# Side-chain swaps in a minibinder for oxidized purine nucleoside triphosphate hydrolase

The target is oxidized purine nucleoside triphosphate hydrolase from Verrucomicrobiota.

Target sequence: MQDRSSGFQWPAQWTPDILATLMFVVQDGKILLIRKKRGIGAGKVNGPGGKFEPGETALQCVLREVREELCIDVADAREMGVLNFSFTCGTIPEIRCHVFMASSFKGTPSETPEAEPFWCPVDGIPYDLMWQDDRFWLPAMLDGKRFEAFFTFEGDRMLEFSLKTGDCPGKEKQAPSASPSL

Starting binder sequence: QFSEIFRSLMELLRRFEEDGDPDEFFKDLMKLFKDDPEIQKEIREIFESNDDGEEFARKVFSLLFSR

Folding the sequences together gives this model.
């Protein structure tokens, strides 16, 4: 497993306040992204996704969110990694985000009040319009690697991080088969 | 980089953490989201249902990070 780190180590007993998802559909060298129209990230580029509803698995959540935000039904979603976010301010919730990839869907990606979809070549991803952490893990995911990452933030500034990718000796069986967080 | 709204939100939170005034925090949030009446409505509902300013702030951030 390849590790990149600012020297920070996450506590073994960390738990999130919020569970969320992201989805990235990749076809023919292009990635489906959104321009967020509302909320925290308004004006930013991201993938579609959102917060779990009670009783959902990560897969159920991400499929629901993508249908709601882009009007498509993804068929072959697979979880590629987990992002964990902590903030120096205790008022901001700690977040675990399950990140999925897919290559096929039914329907036509459509603009909604929440988001405007667009296709982007994978080698032209506008990282400067995205959250600061994305440039650390998204390239590895697009290279087919699994990942687990931890990021700390002070306000809008990323401070420390730890990134582990599935290039570890021994393989791709680094299971995101961690049990459902019920 | 984070959006202009996120940076403004972080500054409002910093001020709230220093002075502990949830009424000022609420008023500033309404101004920040002046162009999004649906978010304003949700924030108002949280404000009216919570007596604790720190819990109000946590619920607002949970709402906003869910979007």
């Amino acid at each position: 497993m390849q590790d990149r780190s600012s020297g920070f180590q996450w506590p073994a007993q960390w738990t999130p306040d919020i569970l969320a998802t992201l989805m990235f559909v990749v076809q023919d060298g292009k990635i489906l992204l959104i321009r967020k129209k509302r909320g925290i990230g308004a004006g930013k580029v991201n993938g579609p996704g959102g917060k779990f509803e009670p009783g959902e698995t990560a897969l159920q959540c991400v499929l629901r969110e993508v249908r709601e935000e882009l009007c498509i039904d993804v068929a072959d979603a697979r979880e590629m990694g987990v992002l964990n976010f902590s903030f120096t301010c205790g008022t901001i919730p700690e977040i675990r985000c399950h990140v999925f990839m897919a290559s096929s869907f039914k329907g036509t990606p459509s603009e909604t009040p929440e988001a405007e979809p667009f296709w982007c070549p994978v080698d032209g991803i506008p990282y400067d319009l995205m959250w600061q952490d994305d440039r650390f893990w998204l390239p590895a995911m697009l290279d087919g690697k699994r990942f687990e990452a931890f990021f700390t933030f002070e306000g809008d500034r990323m401070l420390e991080f730890s990134l582990k990718t599935g290039d570890c000796p021994g393989k791709e069986k680094q299971a995101p088969s961690a049990s459902p967080s019920l | 980089q984070f959006s202009e709204i996120f940076r403004s939100l972080m500054e409002l939170l910093r001020r709230f953490e220093e002075d502990g005034d949830p009424d000022e925090f609420f008023k500033d949030l309404m101004k920040l989201f002046k162009d999004d009446p649906e978010i304003q409505k949700e924030i108002r509902e949280i404000f009216e249902s919570n007596d604790d300013g720190e819990e109000f702030a946590r619920k607002v951030f949970s709402l906003l990070f869910s979007r």

Every structure and binding outcome here comes from computation rather than experiment.

## Leu9Tyr

Leu9, in the binder's helix 1, only grazes target Ile40. Swapping it for tyrosine is expected to help, and this variant becomes the reference. The ring rests against Ile40, probably covering more of that hydrophobic side chain than leucine can. Elsewhere, binder Arg58 gains a salt bridge to target Asp17.

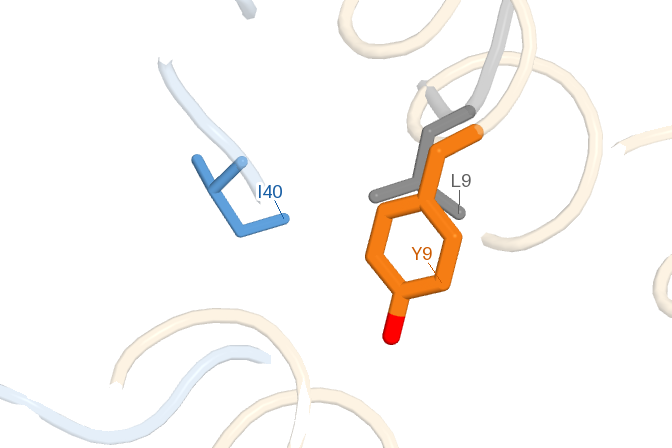
Leu9Tyr beside target Ile40, with the old side chain in gray, the new one in orange and the target in blue. The close-ups each come from a single predicted structure, whose polar contacts are dashed; the discussion ignores those that don't recur across predictions.

## Ser66Trp

Ser66, in the binder's C-terminal loop, just brushes target Lys51. With tryptophan, predicted affinity is higher, and the swap is kept. The indole lies against target Ala20, Gly50, Lys51 and Ile95, apparently filling space that serine leaves open.

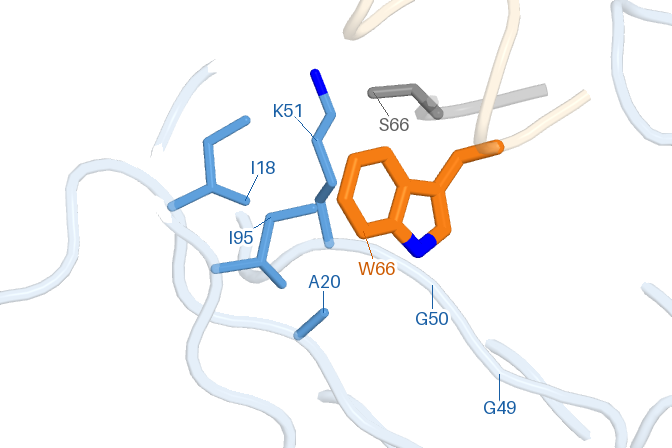
Ser66Trp among target Ala20, Gly50, Lys51 and Ile95.

## Met10Phe

From binder helix 1, Met10 touches target Ile92 and Gly155. Phenylalanine leaves predicted affinity about the same, so the reference stands. The ring meets target Ile40, Trp131, Gly155 and Asp156, but losses elsewhere, including binder Arg67's salt bridge to target Glu114, may cancel the gain.

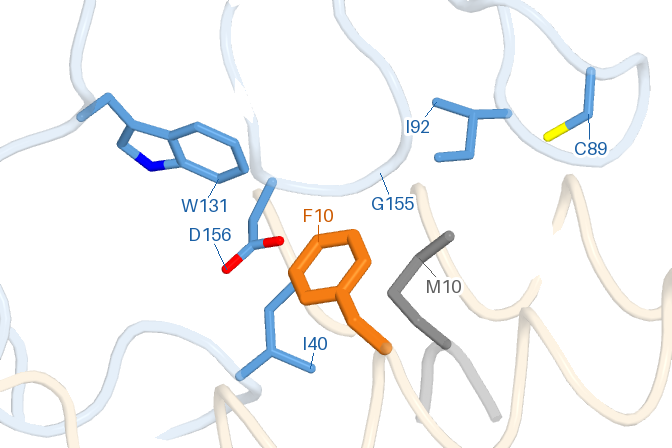
Met10Phe with target Ile40, Ile92, Trp131, Gly155 and Asp156.

## Glu11Ala/Glu17Val/Leu64Phe

In binder helix 1, Glu11 has no lasting target partner, while Glu17 hydrogen-bonds to target Gly90 and Thr91. Leu64 in helix 4 holds target Ile40 through packing and a backbone hydrogen bond. Together the swaps make little predicted difference and are dropped.

Val17 loses the hydrogen bonds, while Phe64 lies against target Gly39 and Ile40. Added packing may offset the lost polar contacts.

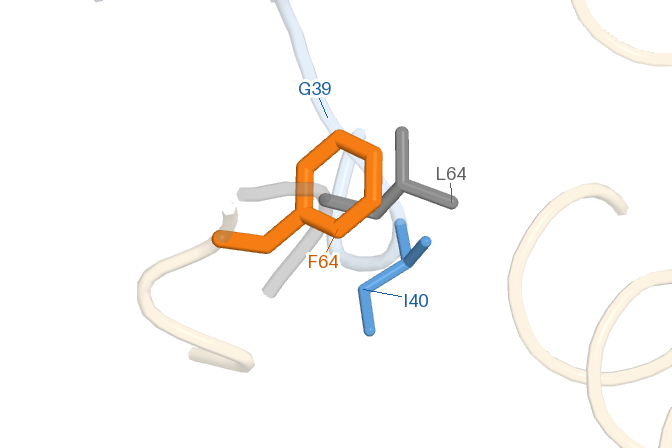
Leu64Phe next to target Gly39 and Ile40.

## Phe6Ile/Leu13Phe

Both positions belong to binder helix 1. Phe6 contacts target Ile40, Trp131, Gly155 and Asp156, and Leu13 contacts target Cys89, Thr91 and Ile92. The variant is far less likely to bind, by the model, and is discarded. It cannot be placed reliably on the target, so contacts offer no explanation and neither swap can be singled out.

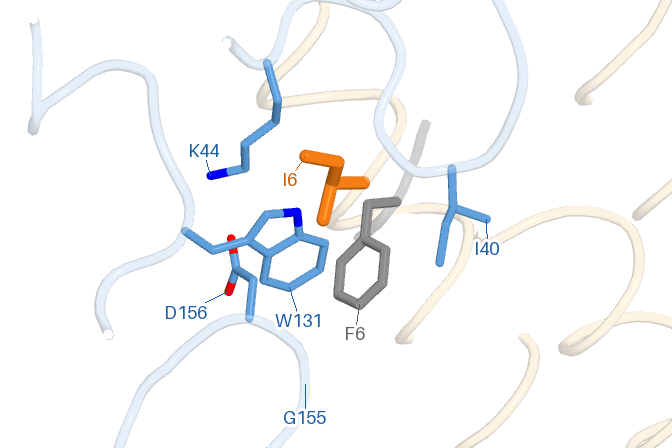
Phe6Ile with target Ile40, Lys44, Trp131, Gly155 and Asp156.

## Ser62Ala/Leu64Phe

In binder helix 4, Ser62 hydrogen-bonds to target Lys51, and Leu64 sits against target Ile40. Predicted affinity hardly moves, and neither swap is kept. Ala62 bonds to Lys51 through its backbone, which suggests that the serine hydroxyl is dispensable. Phe64 again reaches target Gly39 without evident benefit.

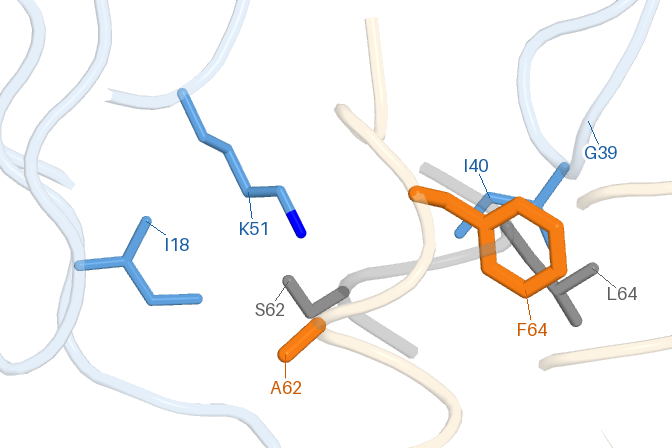
Ser62Ala/Leu64Phe near target Ile18, Gly39, Ile40 and Lys51.

## Phe6Glu

Binder Phe6, whose ring touches target Ile40, Trp131, Gly155 and Asp156, becomes glutamate. This is predicted to weaken binding sharply, so phenylalanine stays. Glu6 retains Ile40 and forms a salt bridge with target Lys44, but loses the other partners. An ion pair seems a poor trade for aromatic packing here, perhaps because stripping water from a carboxylate is costly.

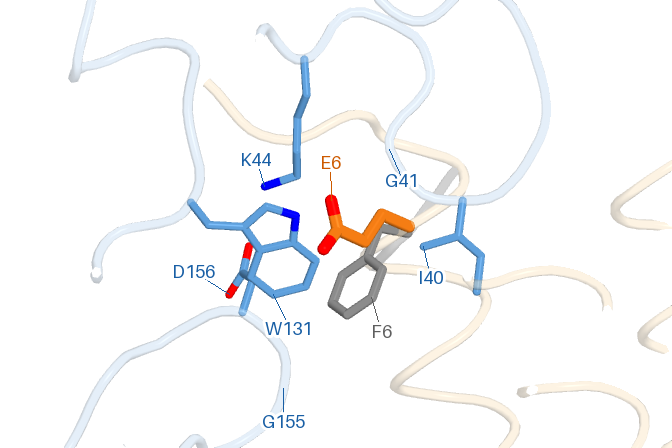
Phe6Glu among target Ile40, Lys44, Trp131, Gly155 and Asp156.

## Ile5Val/Phe6Ile/Ser62Asn

Binder Ile5 and Phe6 share target Ile40, with Phe6 also covering the patch around target Trp131; binder Ser62 bonds to target Lys51. The combination is expected to hurt and is set aside.

Val5 and Asn62 keep their partners. Ile6 adds a backbone hydrogen bond to Ile40 but no longer reaches target Gly155. Losing the ring is a plausible cause, though the other swaps may contribute.

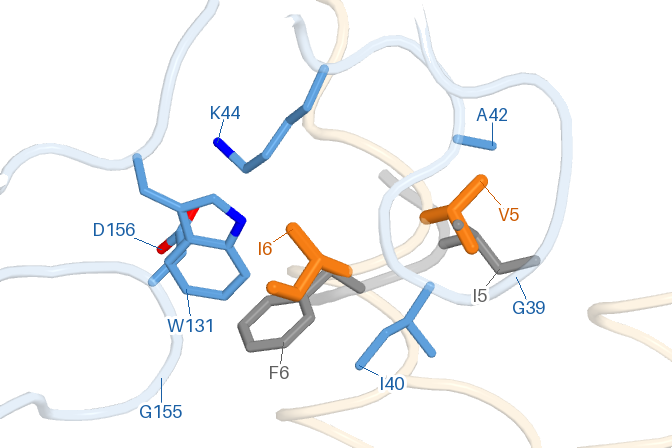
Ile5Val/Phe6Ile with target Ile40, Ala42, Trp131, Gly155 and Asp156.

## Glu38Tyr/Arg58Tyr

Both binder residues form salt bridges: Glu38 in helix 3 with target Arg38, and Arg58 in helix 4 with target Asp17. With two tyrosines, predicted affinity is much lower, and the reference is unchanged.

Tyr38 makes no lasting contact with the target, while Tyr58 keeps some packing and offers Asp17 a hydrogen bond. Removing both charge pairs probably explains the drop, but their shares are unknown.

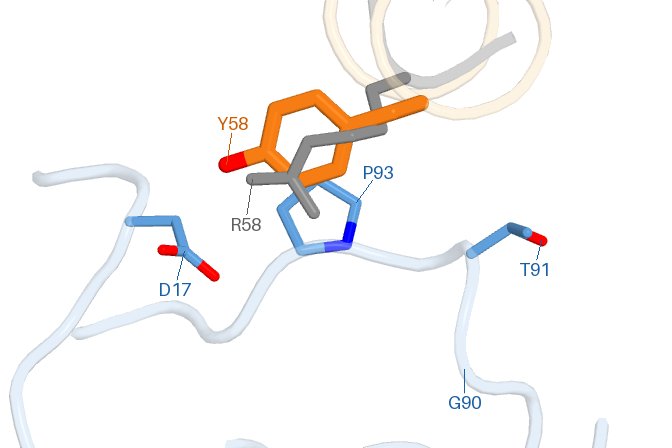
Arg58Tyr beside target Asp17, Gly90, Thr91 and Pro93.

## Ser62Met

Methionine replaces binder Ser62, the hydrogen-bond partner of target Lys51. The swap is expected to reduce affinity and is not adopted. Met62 touches target Ile18, Lys51 and Pro93, but the hydrogen bond disappears and binder Arg58 loses contact with Pro93. Since alanine preserves a backbone bond here, the longer side chain may be crowding the site.

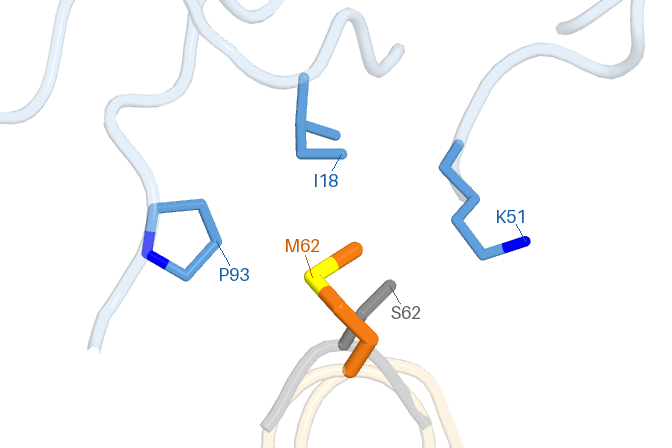
Ser62Met with target Ile18, Lys51 and Pro93.

## Glu4Gly/Met10Phe/Phe33Trp

In binder helix 1, Glu4 has no regular target partner and Met10 touches target Ile92 and Gly155. Phe33, in a binder loop, skims target Gly39 and Ile40. This variant is predicted to strengthen binding greatly and becomes the reference.

Trp33 now settles against Gly39 and Ile40, while Phe10 spans target Ile40, Trp131, Gly155 and Asp156. Gly4 adds no contact. Because Met10Phe alone changes little, the gain presumably needs at least one companion swap. The two rings may cooperate in enclosing Ile40, although an indirect effect of glycine remains possible.

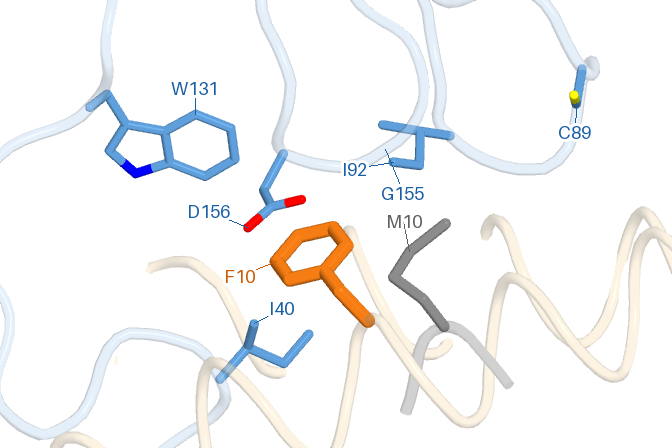
Met10Phe amid target Ile40, Ile92, Trp131, Gly155 and Asp156.

## Phe10His

Binder Phe10, spanning target Ile40, Trp131, Gly155 and Asp156, becomes histidine. The swap is expected to hurt badly and is rejected. His10 retains only Gly155, and binder Leu13 and Phe16 lose target Thr91. The smaller, more polar ring probably suits this patch less well than nonpolar methionine or phenylalanine.

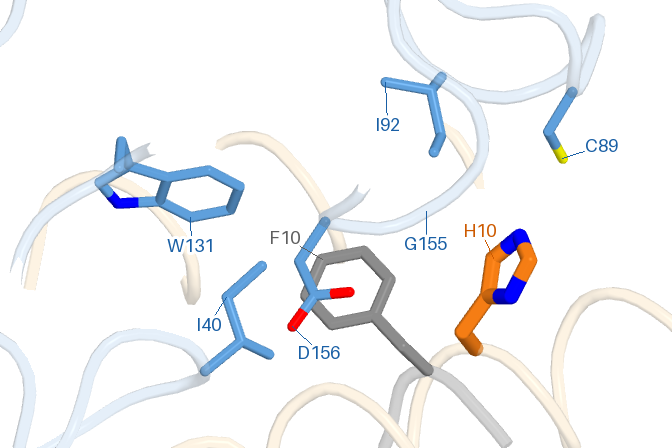
Phe10His near target Ile40, Trp131, Gly155 and Asp156.

## Phe65Thr

Phe65, at the end of binder helix 4, leans on target Trp131. With threonine, the design is about as likely to bind, by the model, and the reference keeps phenylalanine. Thr65 touches target Ile40 instead. The ring may be dispensable because binder Phe6 and Phe10 already cover Trp131.

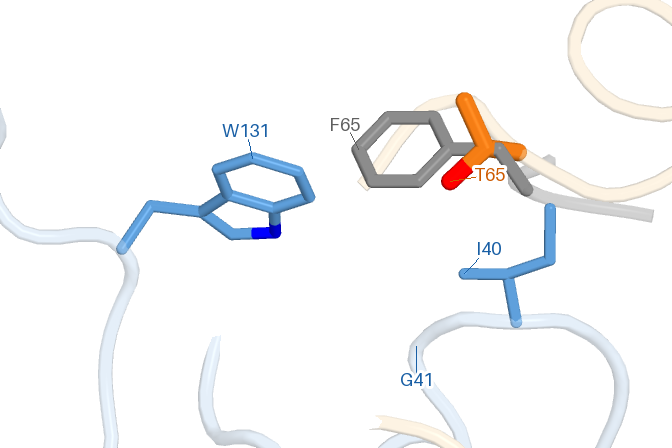
Phe65Thr beside target Ile40, Gly41 and Trp131.

## Trp33Gln/Arg58Tyr/Trp66His

Binder Trp33 covers target Gly39 and Ile40, binder Arg58 pairs with target Asp17 and lines the Gly90–Pro93 loop, and binder Trp66 fills the site by target Ala20 and Ile95. Predicted affinity is far lower after these swaps, and all are dropped. No dependable arrangement of the complex emerges, so new contacts cannot be read. Altering three anchors at once may simply remove too much.

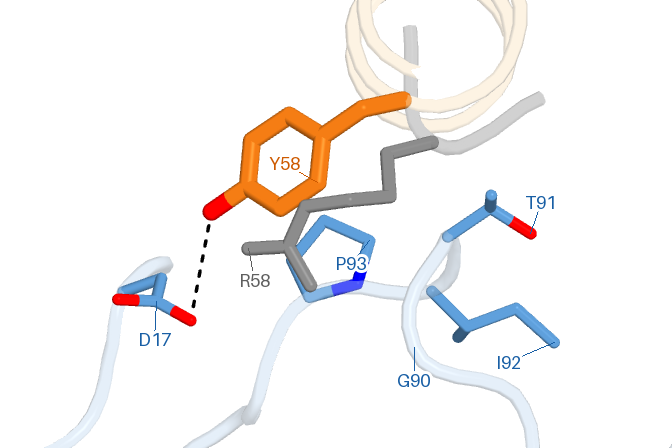
Arg58Tyr with target Asp17 and Gly90 through Pro93.

## Gln1Ser/Glu54Lys

The binder's N-terminal Gln1 has no persistent target contact, while Glu54 in helix 4 rests against target Gly90 and Thr91. The pair of swaps is expected to enhance affinity, and both enter the reference. Lys54 hydrogen-bonds to the backbone of target Cys89, whereas Ser1 remains unengaged. That makes lysine the likelier contributor, though it is not tested alone.

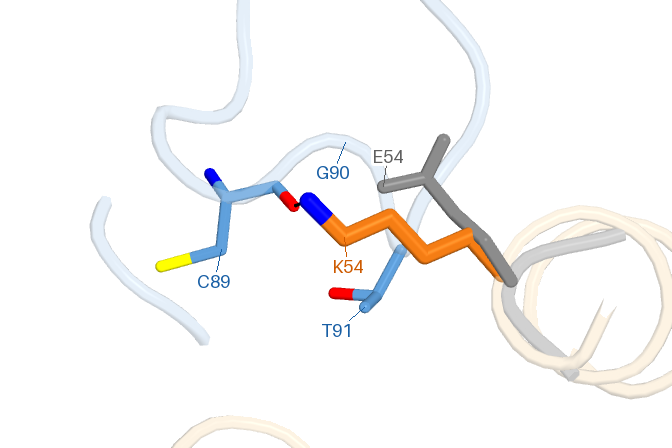
Glu54Lys next to target Cys89, Gly90 and Thr91.

## Phe2Tyr/Tyr9Phe/Glu38Arg

In binder helix 1, Phe2 touches target Ala42 and Tyr9 touches target Ile40; binder Glu38 pairs with target Arg38. The swaps are predicted to weaken binding severely, so the reference holds.

Tyr2 extends to target Gly43 and Lys44, and Phe9 keeps Ile40, though binder Trp33 loses it. The binder's new Arg38 sits close to the target's Arg38. Repulsion between these positive charges is a likely cause, but the other swaps cannot be cleared.

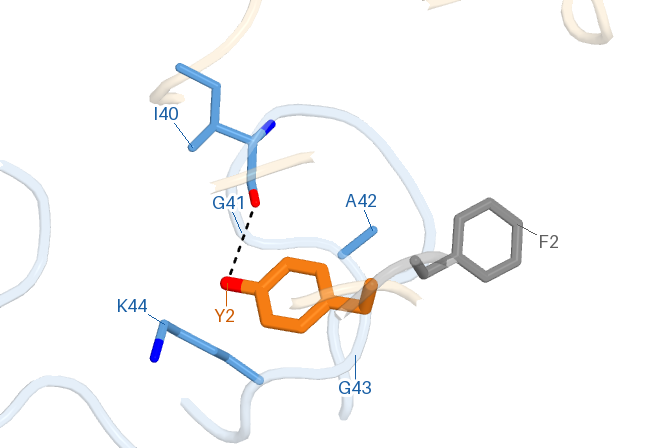
Phe2Tyr by target Ile40 through Lys44, with the old binder laid onto the new pose.

## Glu17Val/Trp66Ser

Binder Glu17 touches target Cys89 and hydrogen-bonds to target Thr91, while binder Trp66 contacts target Ala20, Gly50, Lys51 and Ile95. The variant is less likely to bind, by the model, and is not kept.

Val17 retains only Cys89, and Ser66 scarcely reaches Lys51. Losing tryptophan is the stronger suspect, since introducing it alone is predicted to help, and Glu17Val appears earlier in a variant with no net change.

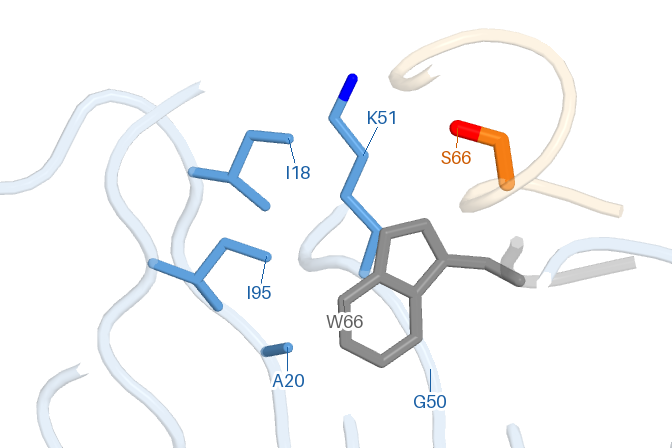
Trp66Ser among target Ile18, Ala20, Gly50, Lys51 and Ile95.

## Ala57Gln

Ala57, in binder helix 4, sits against target Thr91. Glutamine is expected to reduce affinity greatly, so alanine stays. Gln57 gains a hydrogen bond to the Thr91 backbone, yet binder Leu13, Lys54 and Arg58 lose contacts with target Thr91, Cys89 and Gly90, respectively. The extra bulk probably disturbs the close fit around this loop.

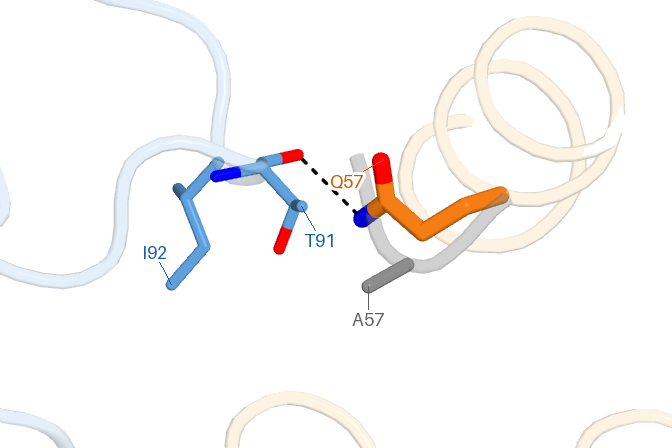
Ala57Gln beside target Thr91 and Ile92.

## The resulting design

The best design overall carries Gln1Ser/Glu4Gly/Leu9Tyr/Met10Phe/Phe33Trp/Glu54Lys/Ser66Trp. Its predicted affinity is much higher than the starting binder's, and its interface is modelled with confidence.

Final binder sequence: SFSGIFRSYFELLRRFEEDGDPDEFFKDLMKLWKDDPEIQKEIREIFESNDDGKEFARKVFSLLFWR

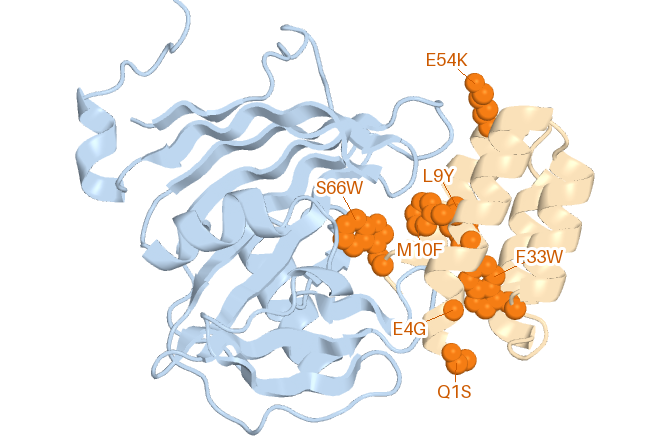
The whole final complex, with the target in pale blue, the binder in pale orange and side chains that differ from the start as orange spheres.

## What this target wants from a binder

The predictions favor aromatic side chains around target Ile40 and Trp131: phenylalanine at binder positions 6 and 10, tyrosine at 9 and, with support only from combined swaps, tryptophan at 33. Another tryptophan at binder position 66 suits the site by target Ala20, Gly50, Lys51 and Ile95.

Along the target's Cys89–Pro93 loop, they favor a close fit, with a small alanine at binder position 57, accompanied by Leu13 and probably Lys54. Complementary charges also appear useful, with binder Glu38 facing target Arg38 and binder Arg58 facing target Asp17, though neither is tested alone. Binder position 62 is best kept small and hydrogen-bonded to target Lys51, while positions 64 and 65 seem more tolerant.

The predictions argue against charged or polar replacements at binder positions 6 and 10, long side chains at 57 and 62, and probably a positive charge at 38. They also disfavor gaining a salt bridge or hydrogen bond at the expense of the surrounding packing.